# Mutations in an antibody Fv modelled against an ABM domain-containing protein

The starting design is an antibody Fv that sits against the C-terminal strand and neighbouring loop of its target, an ABM domain-containing protein from Actinomycetota. All structures and effects on binding described here are computational predictions, not measurements.

Target sequence: MAELQVIARHTIAEGKENETLALYPMLAEASRAEPGNVAFEVYQQVGDPRRVMIYERYASRDAFDAHRETPHFKELVLGQIVPRLADRVVESFDVAD

Starting design: VH: QVQLVQSGAEVKKPGASVKVSCKAFGYNSTDLFIHWVRQAPGQGLEWVGWIELEFGETNYAQKFQGRVTMTRDTSISTAYMELSRLRSDDTAVYYCARSFDDFGRLGIWGQGTMVTVSS VL: DIQMTQSPSSVSASVGDRVTIACRASESLDMHLNWYQQRPGKAPQLLIYAEENLKSGVPSRFSGSGSGTDFTLTINSLQPEDFATYYCQQGESGPLTFGGGTKLEIK

In silico complex, binder last:
Amino acid sequence: MAELQVIARHTIAEGKENETLALYPMLAEASRAEPGNVAFEVYQQVGDPRRVMIYERYASRDAFDAHRETPHFKELVLGQIVPRLADRVVESFDVAD
Amino acid sequence: QVQLVQSGAEVKKPGASVKVSCKAFGYNSTDLFIHWVRQAPGQGLEWVGWIELEFGETNYAQKFQGRVTMTRDTSISTAYMELSRLRSDDTAVYYCARSFDDFGRLGIWGQGTMVTVSS
Amino acid sequence: DIQMTQSPSSVSASVGDRVTIACRASESLDMHLNWYQQRPGKAPQLLIYAEENLKSGVPSRFSGSGSGTDFTLTINSLQPEDFATYYCQQGESGPLTFGGGTKLEIK
Repeated sequence: MAELQVIARHTIAEGKENETLALYPMLAEASRAEPGNVAFEVYQQVGDPRRVMIYERYASRDAFDAHRETPHFKELVLGQIVPRLADRVVESFDVAD
Repeated sequence: QVQLVQSGAEVKKPGASVKVSCKAFGYNSTDLFIHWVRQAPGQGLEWVGWIELEFGETNYAQKFQGRVTMTRDTSISTAYMELSRLRSDDTAVYYCARSFDDFGRLGIWGQGTMVTVSS
Repeated sequence: DIQMTQSPSSVSASVGDRVTIACRASESLDMHLNWYQQRPGKAPQLLIYAEENLKSGVPSRFSGSGSGTDFTLTINSLQPEDFATYYCQQGESGPLTFGGGTKLEIK
């Protein structure tokens, strides 16, 4: 099975930077604990505190599907982070061996 | 950035079907929802349903169950809505709109497609 | 389904006026309340998302407030381009639902 690379790009709503940024460390810790997660790394764009990129790697597409069903995804991503975003773009790529 | 461009106006007779297209330009995202919203002349906005572009999952308003089909072709960044067994009260402008989740924040709208159903 | 009740259905106002539009949800919402502006003959455009956040490019004379079931859109110092129809919309649960609209007309 091919690994899956995921790039999530977030633009945080103006004025929501501090409260939103505080959520990513908890998301990252919980996501890295998932059996199918290979990497979960959160980056902030130099010079723009509203721009966040998440580099994600999963053992398979099924593992990424499972990630989206976790309590931490539903509670942190859908329940807290997404409402505080101006924009969100998620791209996935199959990784060749 | 992202722009949605819809197919042109359609005139149909009762009982026919119509298929409206919605082509996205800009980002190549795999976690998007395309919503379809219609507006009859002089009326408010009525949600028809959504399609999730990565897996093709759909969710339709109960009113349209059995008459609407939403599909997509990710190779050309295009979503489609087909409405069958048309009747005169289906006359409306049909909009596609993008959200980045199923909570329905409709940030980018197509220009609309007028569908007229007349005998 | 969550019902969205919008009032008033129409408002007549002059340039420079302050206008307030109300929106009530039949069930409590948690941040999934949005406002749209629709100018005559045009598609709706997102104005305010997640109750109070202005979409990029929206003038600061627009503001959103409220929580739970009661929400308000306020336009300070009305401009000619603001004469349009405004819709609230919930995305919290079930099918998306819109308020009936408030048509803002020049006096």

Numbering is sequential along each chain and follows no antibody scheme. Binder residues are labelled heavy or light, and all others belong to the target.

In CDR-H1, heavy S29, T30 and D31 hydrogen-bond to the backbone of target V90. Heavy D31 and E54 form salt bridges with a basic patch comprising target R61, R68 and R88. CDR-H3 lies along target V82 to R88, while the light chain covers target A13, K16 and P83 to A86. Each candidate is built from and compared with the current lead, initially this design.

## Heavy F100→H / light N53→D

Carrying heavy F100→H / light N53→D, the binder is predicted to attach much less firmly. In the lead, heavy F100 of CDR-H3 rests against target V82, D87 and R88, whereas light N53 only grazes the surface. The candidate cannot be placed reliably. A smaller, more polar histidine may cover this patch poorly, although the new aspartate could also contribute.

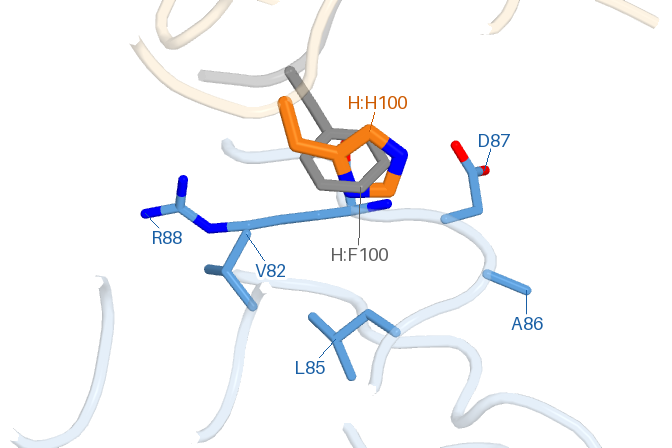
Heavy F100→H near target V82, D87 and R88, with the old side chain gray, the new one orange and target residues blue. In every panel, a dashed line is a polar contact in that particular model; only those that persist from model to model count as bonds in the text.

## Heavy F100→T / heavy R105→N

With heavy F100→T / heavy R105→N, the complex is expected to form far less readily. These mutations remove both the aromatic ring and the CDR-H3 arginine that hydrogen-bonds to the backbone of target V82 and L85. No dependable structure emerges, but both replacements are plausibly too short to reach those partners.

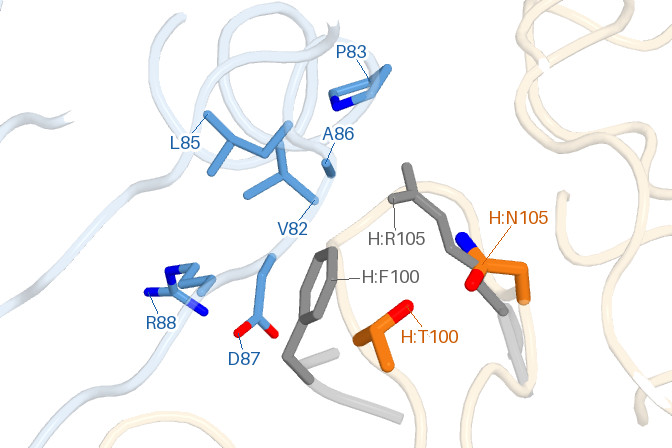
Heavy F100→T / heavy R105→N overlaid on the lead's pose, beside target V82, L85 and R88.

## Heavy S29→H / light N53→E

The heavy S29→H / light N53→E change hurts predicted binding. Heavy S29 originally bonds to the backbone of target V90, where a bulky imidazole may fit less easily. Glutamate at light 53 might in principle attract nearby target K16, but the candidate's placement is too uncertain to show this.

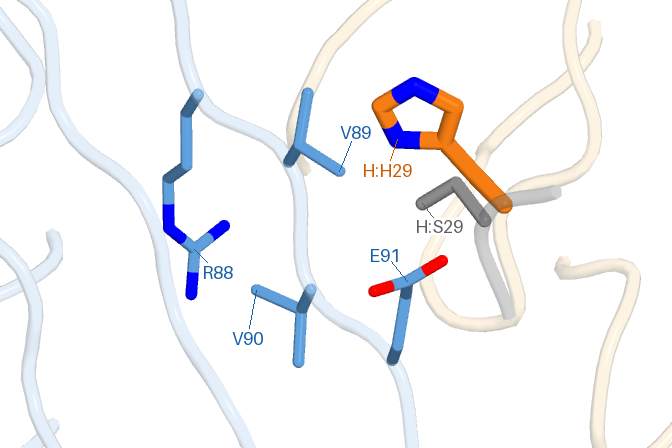
Heavy S29→H beside target R88, V89, V90 and E91.

## Light Y49→R / light A50→M

In the model, light Y49→R / light A50→M appears to impair binding severely. The framework residue light Y49 lies against target A13, L85 and A86, and light A50 meets target P83. The new contacts are unresolved. Arginine probably suits this nonpolar patch poorly, and methionine may crowd the proline.

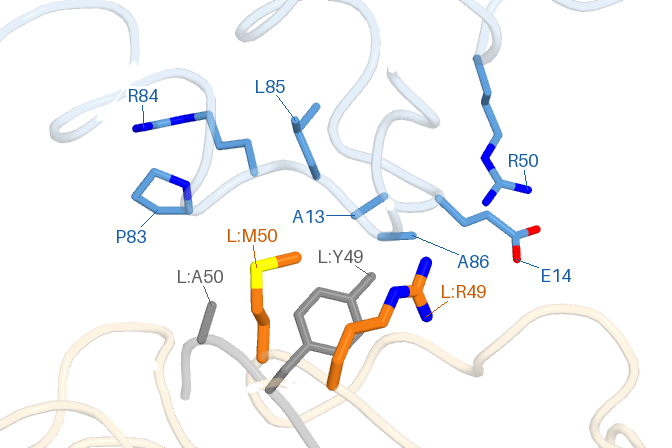
Light Y49→R / light A50→M near target A13, P83, L85 and A86.

## Heavy T30→K / heavy D101→G

If heavy T30→K / heavy D101→G is introduced, the binder is predicted to bind far worse. Heavy T30 hydrogen-bonds to the backbone of target V90, and heavy D101 touches target V82. With no trustworthy arrangement to inspect, the explanation is tentative: lysine may disturb the strand pairing, while glycine may loosen CDR-H3.

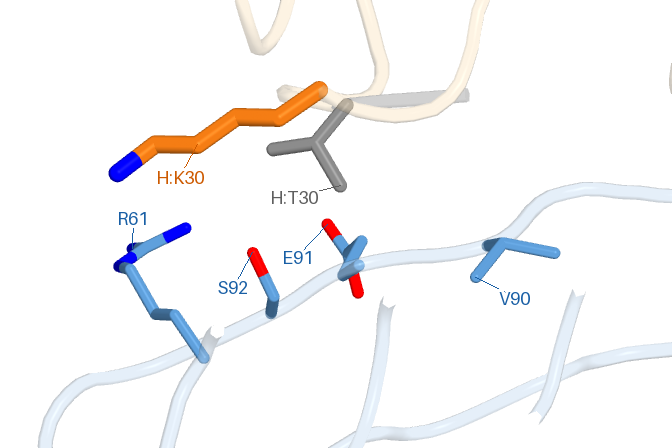
Heavy T30→K near target R61, V90, E91 and S92.

## Heavy E57→K / heavy D101→V

Carrying heavy E57→K / heavy D101→V, the binder is expected to attach more firmly, and this candidate becomes the current lead. Heavy position 57 makes no consistent contact before or after, and heavy V101 only brushes target V82. The neighbouring residues adjust: heavy F100 gains packing against target L85, and heavy F103 and R105 settle against target P83.

In exchange, heavy F100 loses its backbone hydrogen bond to target R88, heavy F103 leaves target L78, and heavy R105 loses its bond to target V82. Removing a carboxylate from beside a nonpolar surface may help the loop settle, but neither mutation is tested alone.

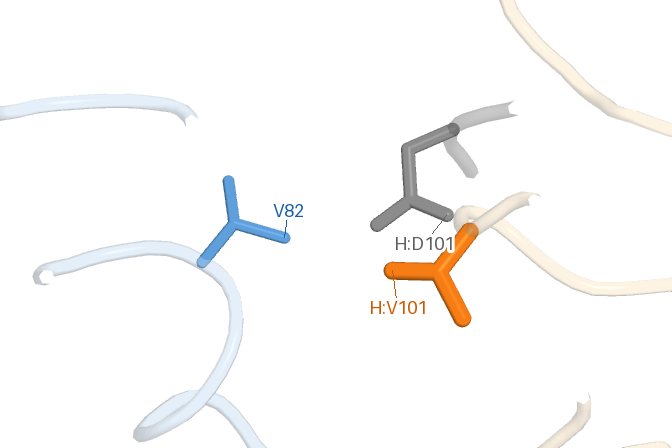
Heavy D101→V beside target V82.

## Heavy R105→F / light M31→I

After heavy R105→F / light M31→I, the complex is predicted to form much less readily. In the lead, heavy R105 hydrogen-bonds to the backbone of target P83 and L85, while light M31 leans on target P83 and R84. The candidate's orientation is uncertain. A phenyl ring cannot donate those hydrogen bonds, and branched isoleucine may follow the loop less well than flexible methionine.

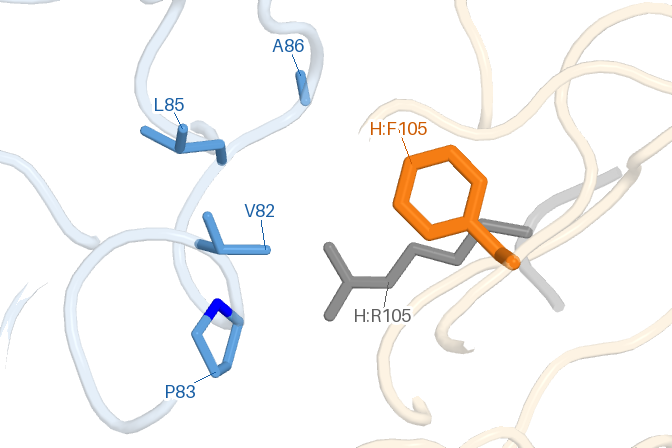
Heavy R105→F near target V82, P83, L85 and A86.

## Heavy F100→E / heavy R105→S

The heavy F100→E / heavy R105→S change greatly hurts computed binding. Heavy F100 now spans target V82 and L85 to R88, next to the backbone held by heavy R105. No reliable complex is obtained. Glutamate would probably trade broad packing for a negative charge near target D87, and serine lacks arginine's reach.

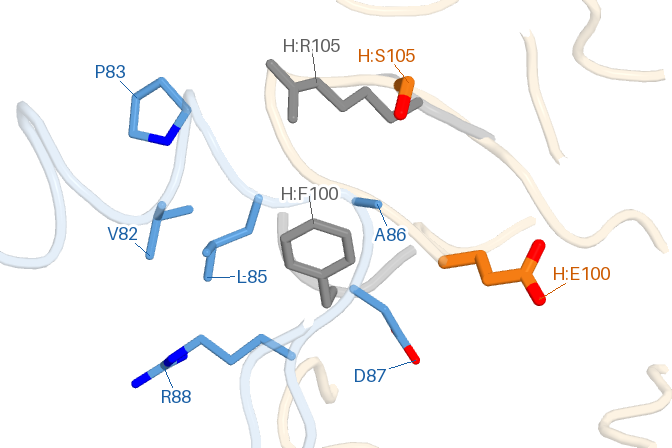
Heavy F100→E / heavy R105→S superimposed on the lead's pose, near target P83, L85, D87 and R88.

## Heavy D31→Y / heavy E54→H / heavy F100→Y / light Y49→R

Heavy D31→Y / heavy E54→H / heavy F100→Y / light Y49→R appears to impair modelled binding sharply. The lead pairs heavy D31 with target R88 and heavy E54 with target R68. Both acids are removed, as is the light-chain ring over target A13 and A86. Any of these losses could matter, and with the geometry unresolved, the conservative tyrosine at heavy 100 cannot be judged separately.

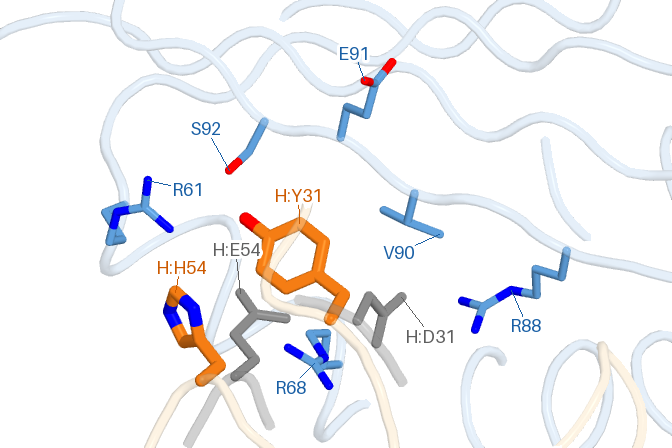
Heavy D31→Y / heavy E54→H overlaid on the lead's pose, near target R61, R68, R88 and V90.

## Heavy F103→G / light Y49→T

If heavy F103→G / light Y49→T is made, the binder is expected to bind much worse. Heavy F103 covers target V82 and P83, and light Y49 covers target A13 and A86. The model finds no convincing placement. Shrinking both rings presumably leaves these nonpolar surfaces less buried.

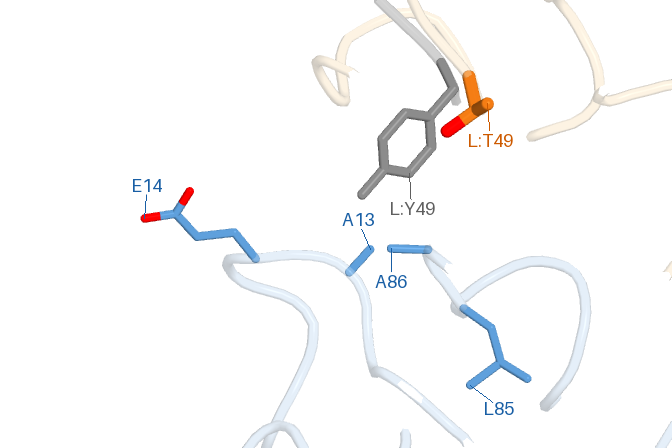
Light Y49→T near target A13, E14, L85 and A86.

## Heavy E54→D / heavy R105→V

Carrying heavy E54→D / heavy R105→V, the binder is predicted to attach far less firmly. Its contacts cannot be assigned with confidence. Aspartate keeps the charge of heavy E54 but may fall short of target R68. Valine's side chain cannot replace the hydrogen bonds to target P83 and L85, a likely cost given the earlier candidates lacking this arginine.

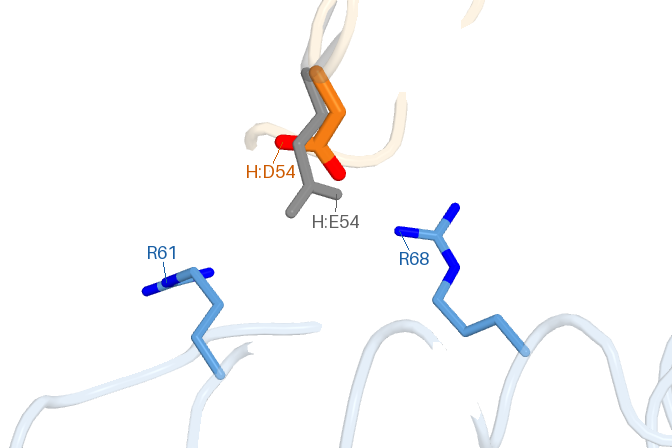
Heavy E54→D placed on the lead's pose, beside target R61 and R68.

## Heavy E54→Y / heavy F55→D / heavy F103→Y / light N53→K

With heavy E54→Y / heavy F55→D / heavy F103→Y / light N53→K, the complex is expected to form less readily. Heavy Y54 exchanges the salt bridge to target R68 for packing against target F64 and a hydrogen bond to target D65. Target R68, previously against heavy F55, now pairs with heavy D55 and E52. Light K53 keeps the bond to the backbone of target E14 and adds contact with target A13 and K16.

In CDR-H3, however, heavy Y103 has no stable contact, heavy F100 leaves target L85 and A86, and heavy R105 loses its bond to target P83. These losses may outweigh the new polar interactions.

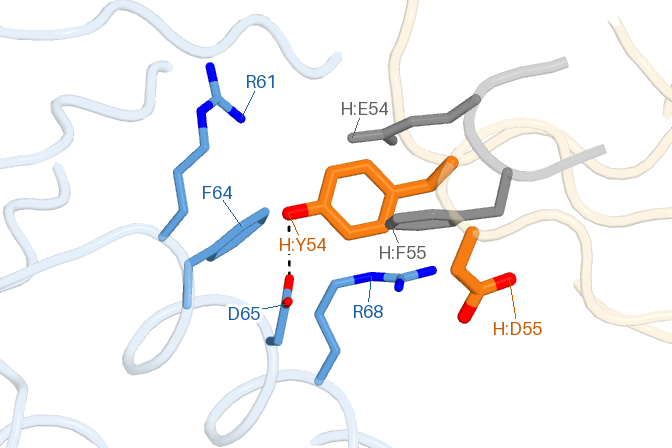
Heavy E54→Y / heavy F55→D near target R61, F64, D65 and R68.

## Heavy E54→W / heavy F103→I / light Y49→G / light N53→Q

The heavy E54→W / heavy F103→I / light Y49→G / light N53→Q change strongly hurts predicted binding. It removes the acid facing target R68 and the ring over target A13 and A86, and alters residues that meet target V82, P83 and E14. The binding mode is undetermined. Losing light Y49 is a plausible contributor, but the effects cannot be separated.

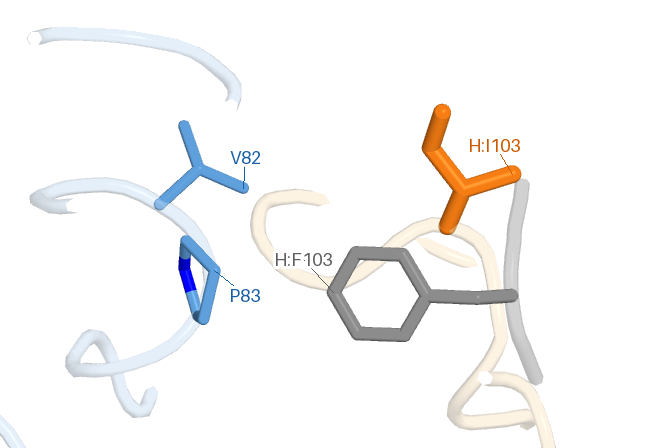
Heavy F103→I superimposed on the lead's pose, beside target V82 and P83.

## Heavy F100→W / heavy F103→R

Heavy F100→W / heavy F103→R appears to improve modelled binding, and both mutations join the current lead. Heavy W100 retains packing against target V82, L85, D87 and R88, and adds hydrogen bonds to target R88. Heavy R103 contacts target L78 in place of V82 and P83.

The binder also shifts. Heavy T30 gains a bond to the backbone of target V90 and contact with target S92, and heavy E52 replaces heavy E54 in the salt bridge to target R68. Heavy R105 loses its packing against target P83, and light N53 its bond to target E14. An indole, both broad and able to donate a hydrogen bond, may suit this strand, although the gain belongs to the pair.

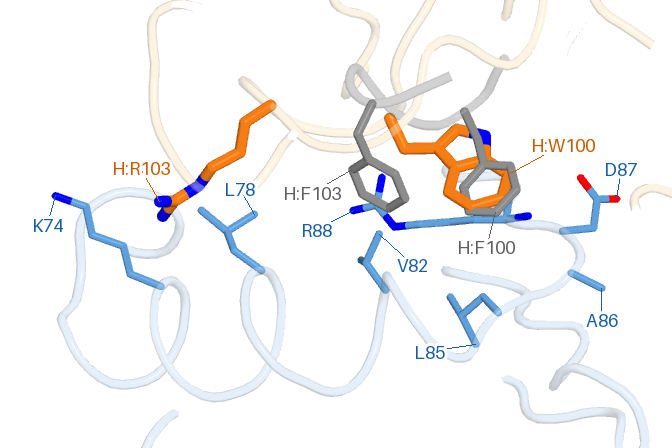
Heavy F100→W / heavy F103→R near target L78, V82, L85 and R88.

## Light Y49→F / light E52→L

If light Y49→F / light E52→L is introduced, the binder is predicted to bind far worse. Light F49 keeps contact with target A86 but loses A13 and L85. Light L52 forfeits the salt bridge to target K16 and only skims target E14. Farther away, heavy T30 loses its newly gained contacts and heavy E52 its salt bridge. The tyrosine hydroxyl, the glutamate or both may therefore help orient the whole Fv.

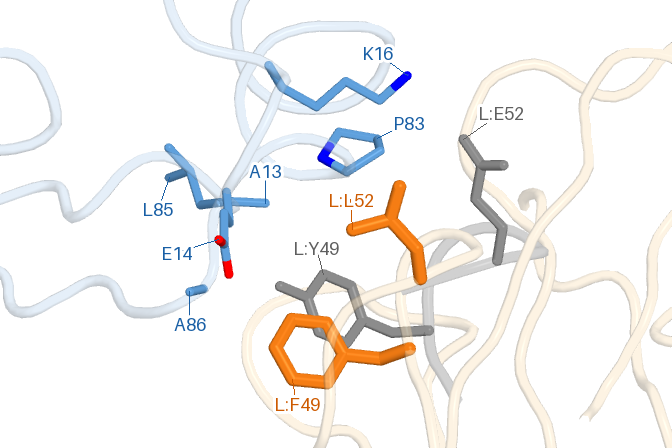
Light Y49→F / light E52→L near target A13, E14, K16, L85 and A86.

## Heavy N28→R / heavy E52→R / heavy F55→S / light E92→Y

Carrying heavy N28→R / heavy E52→R / heavy F55→S / light E92→Y, the binder is expected to attach more firmly, and the candidate becomes the current lead. Where heavy N28 simply touches target E91, heavy R28 forms a salt bridge with it and lies against target V89. Heavy T30 now hydrogen-bonds to target S92. Light position 92 has no steady contact in either form.

There are apparent costs. Heavy R28, R52 and E54 sit near like charges on target R9, R68 and D65, respectively. Heavy S55 gives up the phenylalanine's helix contacts, and salt bridges disappear from heavy 31 to target R88, heavy 52 to target R68 and heavy 57 to target D65. Closer engagement of the strand may compensate, but the contacts do not fully explain the gain.

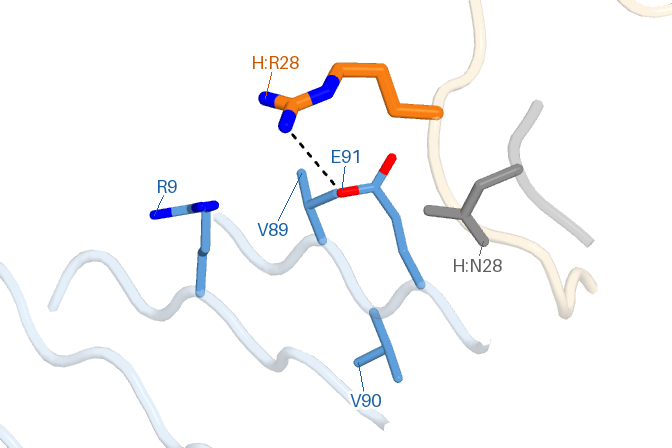
Heavy N28→R near target R9, V89, V90 and E91.

## The final design

The best design overall is predicted to bind far better than the start. It carries heavy N28→R / E52→R / F55→S / E57→K / F100→W / D101→V / F103→R and light E92→Y, and its interface is modelled with confidence.

Final design: VH: QVQLVQSGAEVKKPGASVKVSCKAFGYRSTDLFIHWVRQAPGQGLEWVGWIRLESGKTNYAQKFQGRVTMTRDTSISTAYMELSRLRSDDTAVYYCARSWVDRGRLGIWGQGTMVTVSS VL: DIQMTQSPSSVSASVGDRVTIACRASESLDMHLNWYQQRPGKAPQLLIYAEENLKSGVPSRFSGSGSGTDFTLTINSLQPEDFATYYCQQGYSGPLTFGGGTKLEIK

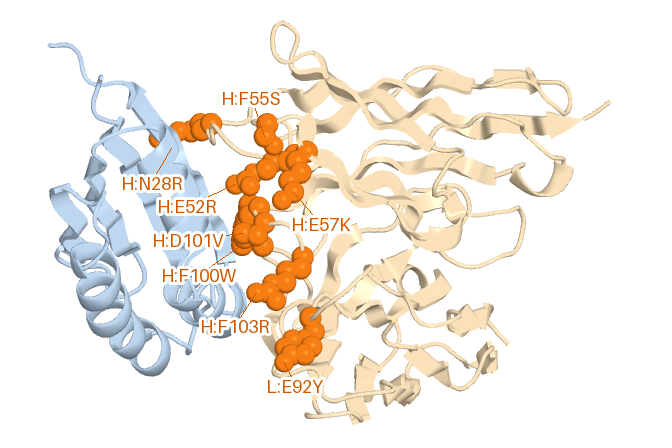
The whole final complex, with the target pale blue, the binder pale orange and side chains that differ from the start as orange spheres.

## What this target wants from a binder

The predictions favor a binder that follows target V82 to S92 with both packing and hydrogen bonds to the backbone. Because mutations always come in groups, preferences at single positions are inferences. Heavy 100 suits a large aromatic residue, with tryptophan in the best design, and heavy 105 suits an arginine reaching the backbone of target V82, P83 and L85. Along the strand, the favored arrangement has serine and threonine at heavy 29 and 30, and arginine at heavy 28 facing target E91.

On the light chain, the predictions favor tyrosine at 49 over target A13, L85 and A86, methionine at 31 and alanine at 50 against target P83, and glutamate at 52 opposite target K16. Acids at heavy 31 and 54 complement the target's basic patch.

The predictions disfavor small or charged residues at heavy 100, replacement of heavy R105 or light Y49, and new helix contacts gained at the expense of CDR-H3 packing.